Biochemist: A phenylalanine sits in a loop at one edge of this site, right beside a glutamate. The target is a bacterial protein containing a colicin D immunity protein domain, and the binder is an 83-residue minibinder.

Target: MSLEKEIKEEFIKGLKLIVKQGYNPEIATKYAFDFYLKNKITDKILYEVVEDIMIIDSGPEFILTEKELITLVKEKLNINISSVID

Starting binder: SERRREIYKAFVREALFPAVSEVLRANGLPPPDKPPASPEEEGGEYGYPIALTPSLSEQLQAAHQRVRREVLVDPAYLERVRQ

Structural biologist: That is the target's Phe62, and the site runs from there across two helices and the loop joining them. Every structure here is modelled, and every effect on binding is a computed judgement of that interface, never a measurement.

Biochemist: Can I order tryptophan in place of the binder's Gln61 without losing binding?

Structural biologist: No, predicted binding drops. From the second helix, glutamine hydrogen-bonds to the backbone of target Lys30. Tryptophan lies against target Glu26, Thr29 and Lys30 but loses that bond, and its bulk apparently doesn't compensate.

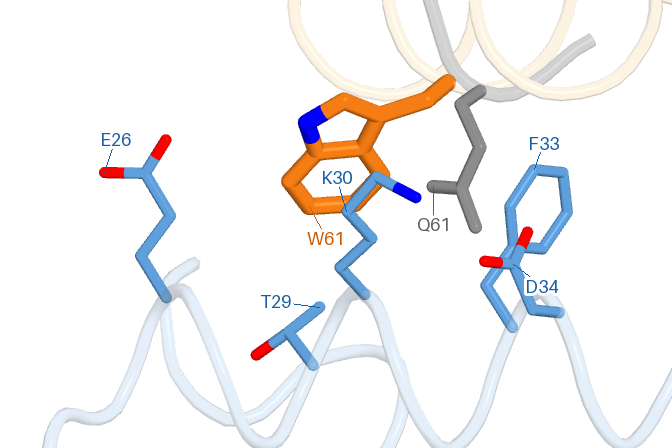
Tryptophan in place of Gln61 near target Glu26, Thr29 and Lys30, with the old side chain gray, the new orange and target residues blue. The close-ups each come from a single predicted structure, whose polar contacts are dashed; only those that persist from model to model count as bonds in the text.

Biochemist: Would valine in place of Glu45 outcompete the starting design?

Structural biologist: Yes, the model suggests so. This loop glutamate only grazes target Lys40, whereas valine rests on target Tyr36 and hydrogen-bonds to it through the backbone. An uncharged residue may settle there more easily. This becomes the current lead.

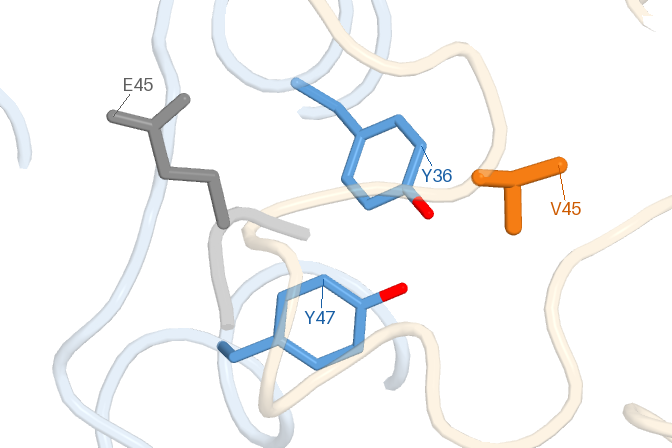
Valine in place of Glu45 near target Tyr36 and Tyr47, with the old binder overlaid on the new pose.

Biochemist: Is binding preserved with asparagine in place of Leu52 and phenylalanine in place of Leu72?

Structural biologist: No, it's predicted to fall sharply. Phenylalanine keeps leucine's target partners, Ile55, Ser58 and Phe62, but asparagine lets go of target Leu37 and Lys38. I suspect that lost nonpolar cover, though the swaps aren't separated.

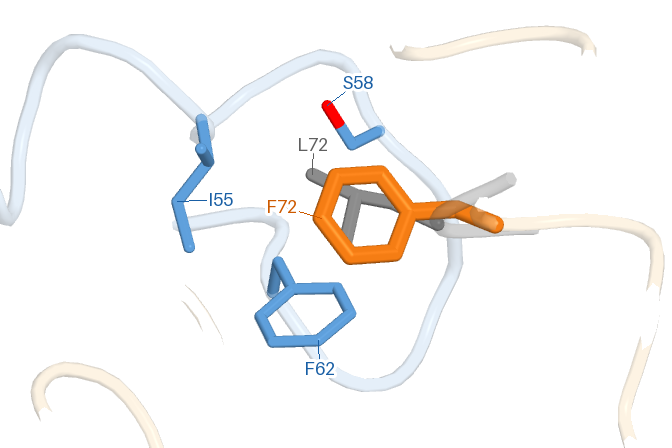
Phenylalanine in place of Leu72 beside target Ile55, Ser58 and Phe62.

Biochemist: Does asparagine in place of Val45 weaken or strengthen binding?

Structural biologist: Neither, by prediction. Asparagine still touches target Tyr36, reaches Tyr47, and hydrogen-bonds to the backbone of Tyr36 and Asn39. The position seems to accept polar or nonpolar neutral residues. Valine stays.

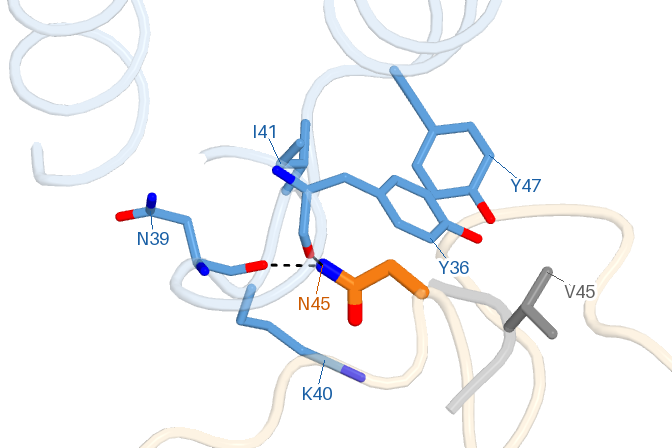
Asparagine in place of Val45 near target Tyr36, Asn39 and Tyr47.

Biochemist: With leucine in place of Arg4, isoleucine in place of Val20 and glycine in place of Pro49, is the binder a weaker or stronger partner?

Structural biologist: Stronger, the predictions say. In the first helix, leucine gives up arginine's polar bonds but stays on target Phe62, and isoleucine settles on target Phe33, which valine scarcely reached. In the loop, glycine forms backbone hydrogen bonds with target Leu37 and Asn39; unlike proline, it has an amide hydrogen to donate. The three share the credit and enter the current lead.

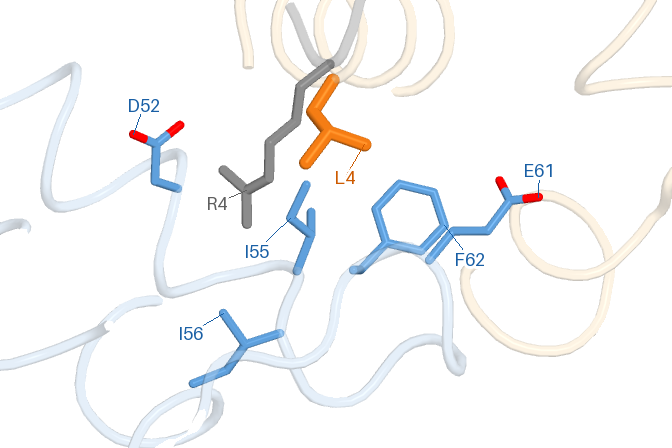
Leucine in place of Arg4 near target Asp52, Ile55 and Phe62.

Biochemist: Can I safely order glutamine in place of Leu4?

Structural biologist: No, expect weaker binding. Glutamine still touches target Phe62 and adds a hydrogen bond to the backbone of target Glu61. The aromatic ring presumably prefers a hydrocarbon neighbour, even at the cost of that bond.

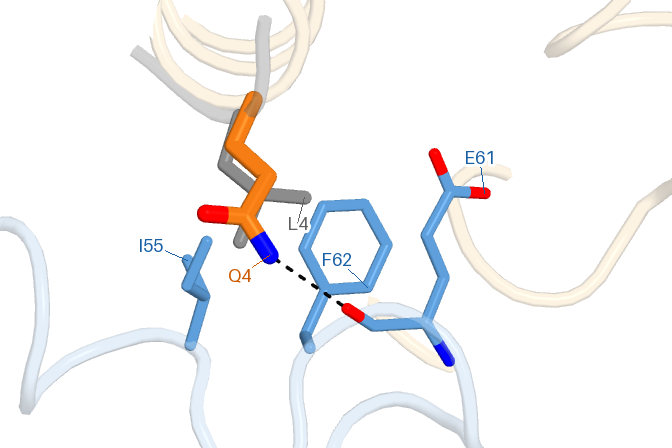
Glutamine in place of Leu4 beside target Glu61 and Phe62.

Biochemist: Would phenylalanine in place of Gly44, glutamine in place of Tyr46 and methionine in place of Gly47 outcompete the current lead?

Structural biologist: No, that variant is predicted to lose heavily. Tyrosine lay along target residues Ile41 through Lys44 and against Tyr47, bonding backbone to backbone with Ile41. Glutamine touches only target Lys40. Phenylalanine takes over some of tyrosine's contacts, methionine finds no steady partner, and the pose shifts. Losing two flexible glycines may also strain the loop.

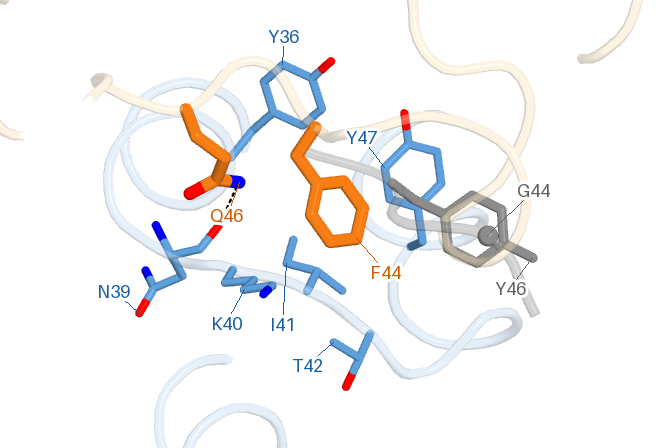
Glutamine in place of Tyr46 and phenylalanine in place of Gly44 near target Lys40, Ile41 and Tyr47, with the old binder overlaid.

Biochemist: Is binding preserved with glutamate in place of Leu60?

Structural biologist: No, predicted binding collapses, and the model can't place the binder reliably. This second-helix leucine sat against target Leu37. Burying a carboxylate on that greasy surface would mean shedding water with little in return.

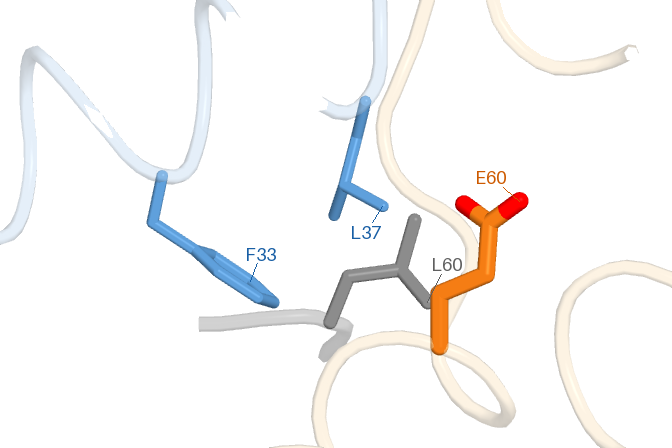
Glutamate in place of Leu60 near target Phe33 and Leu37.

Biochemist: Do asparagine in place of Pro39 and aspartate in place of Gly49 weaken or strengthen binding?

Structural biologist: They weaken it in the model. Asparagine keeps proline's contacts and adds a hydrogen bond to target Glu51. Aspartate gains a salt bridge with target Lys40 but loses the backbone bond to target Asn39. Perhaps loop shape matters more than added polar contacts, but either swap could be responsible.

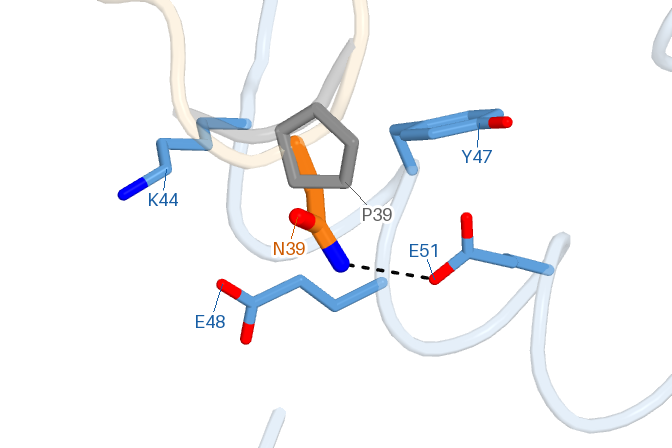
Asparagine in place of Pro39 near target Lys44, Tyr47 and Glu51.

Biochemist: Do aspartate in place of Ile20, leucine in place of Ile50 and threonine in place of Leu60 make a weaker or stronger partner?

Structural biologist: Far weaker, it's predicted, with no trustworthy pose. The original residues covered target Phe33 and Leu37. Making two of them smaller and polar plausibly undoes that hydrophobic cluster, though I can't apportion blame.

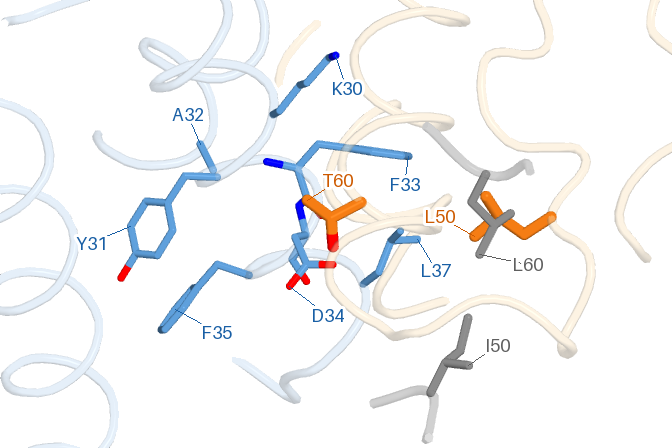
Threonine in place of Leu60 and leucine in place of Ile50 near target Phe33 and Leu37, overlaid on the earlier pose.

Biochemist: Can I order phenylalanine in place of Gly49 with arginine in place of Leu78 and keep binding?

Structural biologist: No, a large drop is expected. On the third helix, arginine improves on leucine's glancing contact by forming a salt bridge with target Glu61. But phenylalanine loses both of glycine's backbone bonds, and the binder moves. The loop may have no room for a ring there.

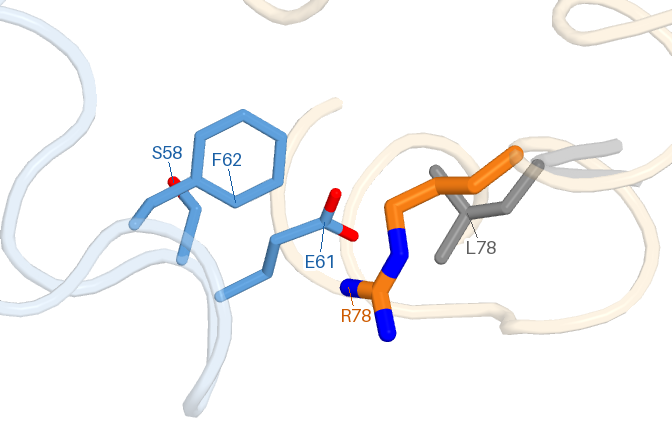
Arginine in place of Leu78 beside target Glu61 and Phe62.

Biochemist: Would lysine in place of Tyr8 with leucine in place of Arg68 outcompete the current lead?

Structural biologist: Plausibly not; they're modelled as evenly matched. Lysine leaves target Glu51 and Met54, keeps Ile55, touches Phe62 and pairs with Asp52. Leucine trades arginine's bonds to target Asp57 and Ser58 for contact with Ile55. Gains and losses may cancel, and neither swap is kept.

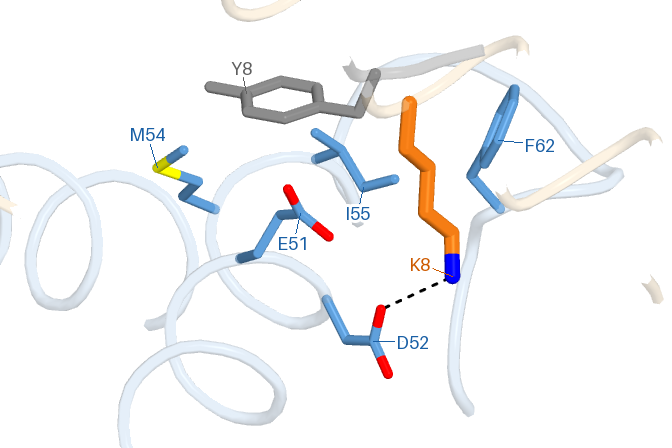
Lysine in place of Tyr8 near target Asp52, Ile55 and Phe62.

Biochemist: Is binding preserved with tryptophan in place of Glu42, glycine in place of Ile50 and phenylalanine in place of Leu52?

Structural biologist: No, it's much reduced in the prediction. Tryptophan forfeits the salt bridge to target Lys44. Glycine loses isoleucine's packing and backbone bond with target Leu37, while phenylalanine keeps Leu37 but drops Lys38. The pose shifts, probably because several loop anchors go at once.

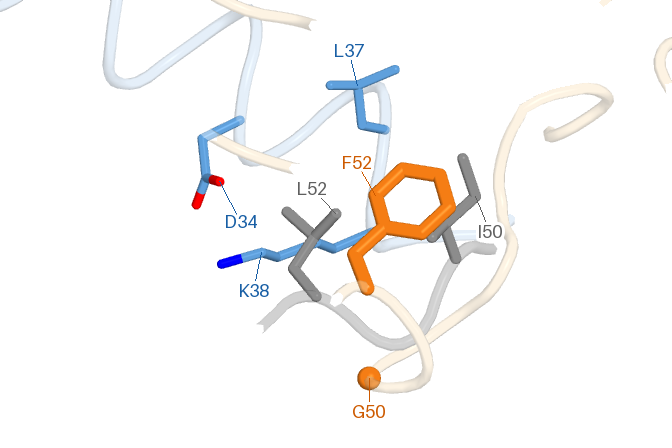
Phenylalanine in place of Leu52 and glycine in place of Ile50 near target Asp34, Leu37 and Lys38.

Biochemist: Do glutamate in place of Ala51 and asparagine in place of Gln61 weaken or strengthen binding?

Structural biologist: They strengthen predicted binding. Asparagine gives up the backbone bond to target Lys30, but packs against Lys30 and Phe33 and hydrogen-bonds to Asp34. A short polar chain may fit well there. Neither residue at binder position 51 makes steady target contact, so the contacts can't explain any part it plays. Both join the current lead.

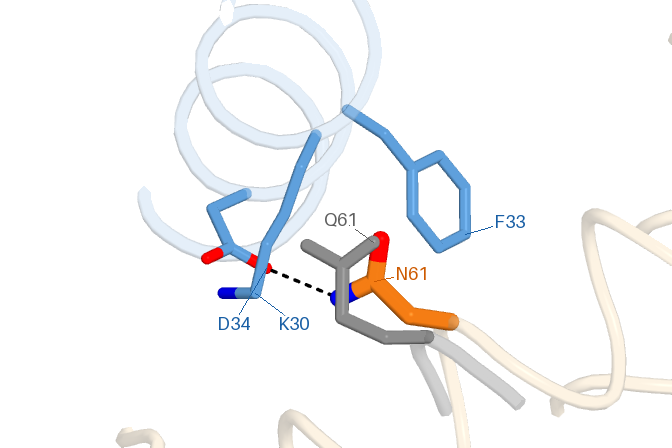
Asparagine in place of Gln61 beside target Lys30, Phe33 and Asp34.

Biochemist: Does arginine in place of Lys9 make a weaker or stronger partner?

Structural biologist: Much weaker, as modelled, despite the same charge. Lysine lies across target Glu51 and Ile55 and pairs with Asp52. Arginine pairs with Glu51 instead and leaves Ile55, while the binder's Tyr8 loses its hold on target Ser58. The broader guanidinium group may unsettle the first helix.

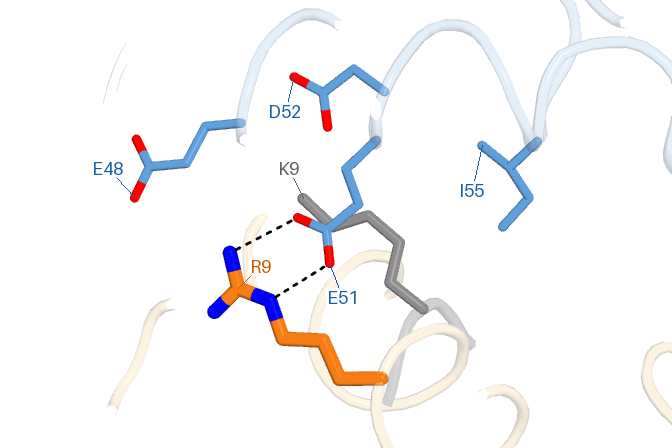
Arginine in place of Lys9 near target Glu51, Asp52 and Ile55.

Biochemist: Can I order phenylalanine in place of Tyr8 with tyrosine in place of His64 without worry?

Structural biologist: No, computed binding falls steeply. In the current lead, Tyr8 hydrogen-bonds to target Ser58. Phenylalanine lacks that hydroxyl and moves toward target Glu51 and Met54, and the binder's Lys9 loses its salt bridge. The new tyrosine stays on target Phe33 but trades histidine's packing on Met54 for a bond to its backbone. Either change could be costly.

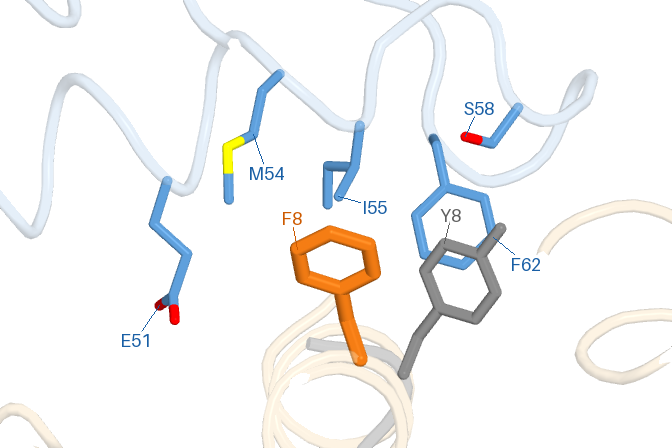
Phenylalanine in place of Tyr8 near target Met54, Ile55 and Ser58.

Biochemist: Would asparagine in place of Tyr8 with glutamate in place of Ile50 outcompete the current lead?

Structural biologist: No, it's expected to lose by a wide margin. Asparagine hydrogen-bonds to target Glu51 and Asp52 but leaves Ser58 and Phe62. Glutamate releases target Leu37, and the binder shifts. Nonpolar contact shrinks in two separate places, which likely outweighs the new bonds.

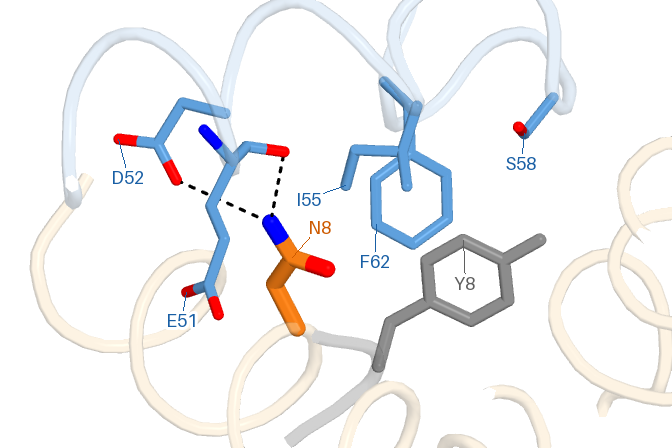
Asparagine in place of Tyr8 near target Glu51, Asp52 and Ile55.

Biochemist: Which design comes out best overall?

Structural biologist: The one carrying Leu4, Ile20, Val45, Gly49, Glu51 and Asn61. Its modelled interface is confident, and its predicted binding is far better than the starting design's.

Final binder: SERLREIYKAFVREALFPAISEVLRANGLPPPDKPPASPEEEGGVYGYGIELTPSLSEQLNAAHQRVRREVLVDPAYLERVRQ

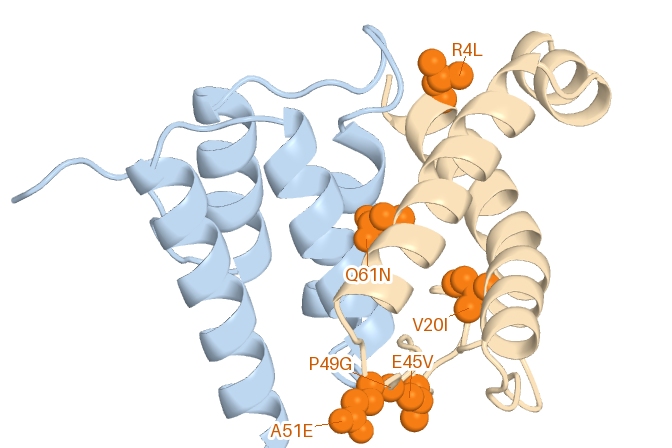
The final complex, with the target pale blue, the binder pale orange and side chains that differ from the start as orange spheres.

Biochemist: So what does this target want from a binder?

Structural biologist: The predictions favor hydrophobic cover over target Phe33 and Leu37, supplied by binder Leu16, Ile20, Ile50, Leu52 and Leu60, with a short polar Asn61 reaching target Asp34. In the binder's loop, they favor Tyr46, a neutral residue at 45, and Gly49 bonding to the target's backbone. On the first helix, they favor Leu4 against target Phe62 and Lys9 paired with target Asp52. Tyr8 sits well on target Ile55, although lysine is tolerated there alongside Leu68.

They argue against charge at binder position 60, tryptophan at 61, glutamine at 4 and arginine at 9. Less certainly, since those swaps come in groups, avoid polar residues at 20, 50 and 52, bulk at 49, and trading away packing or backbone pairing for an extra polar contact.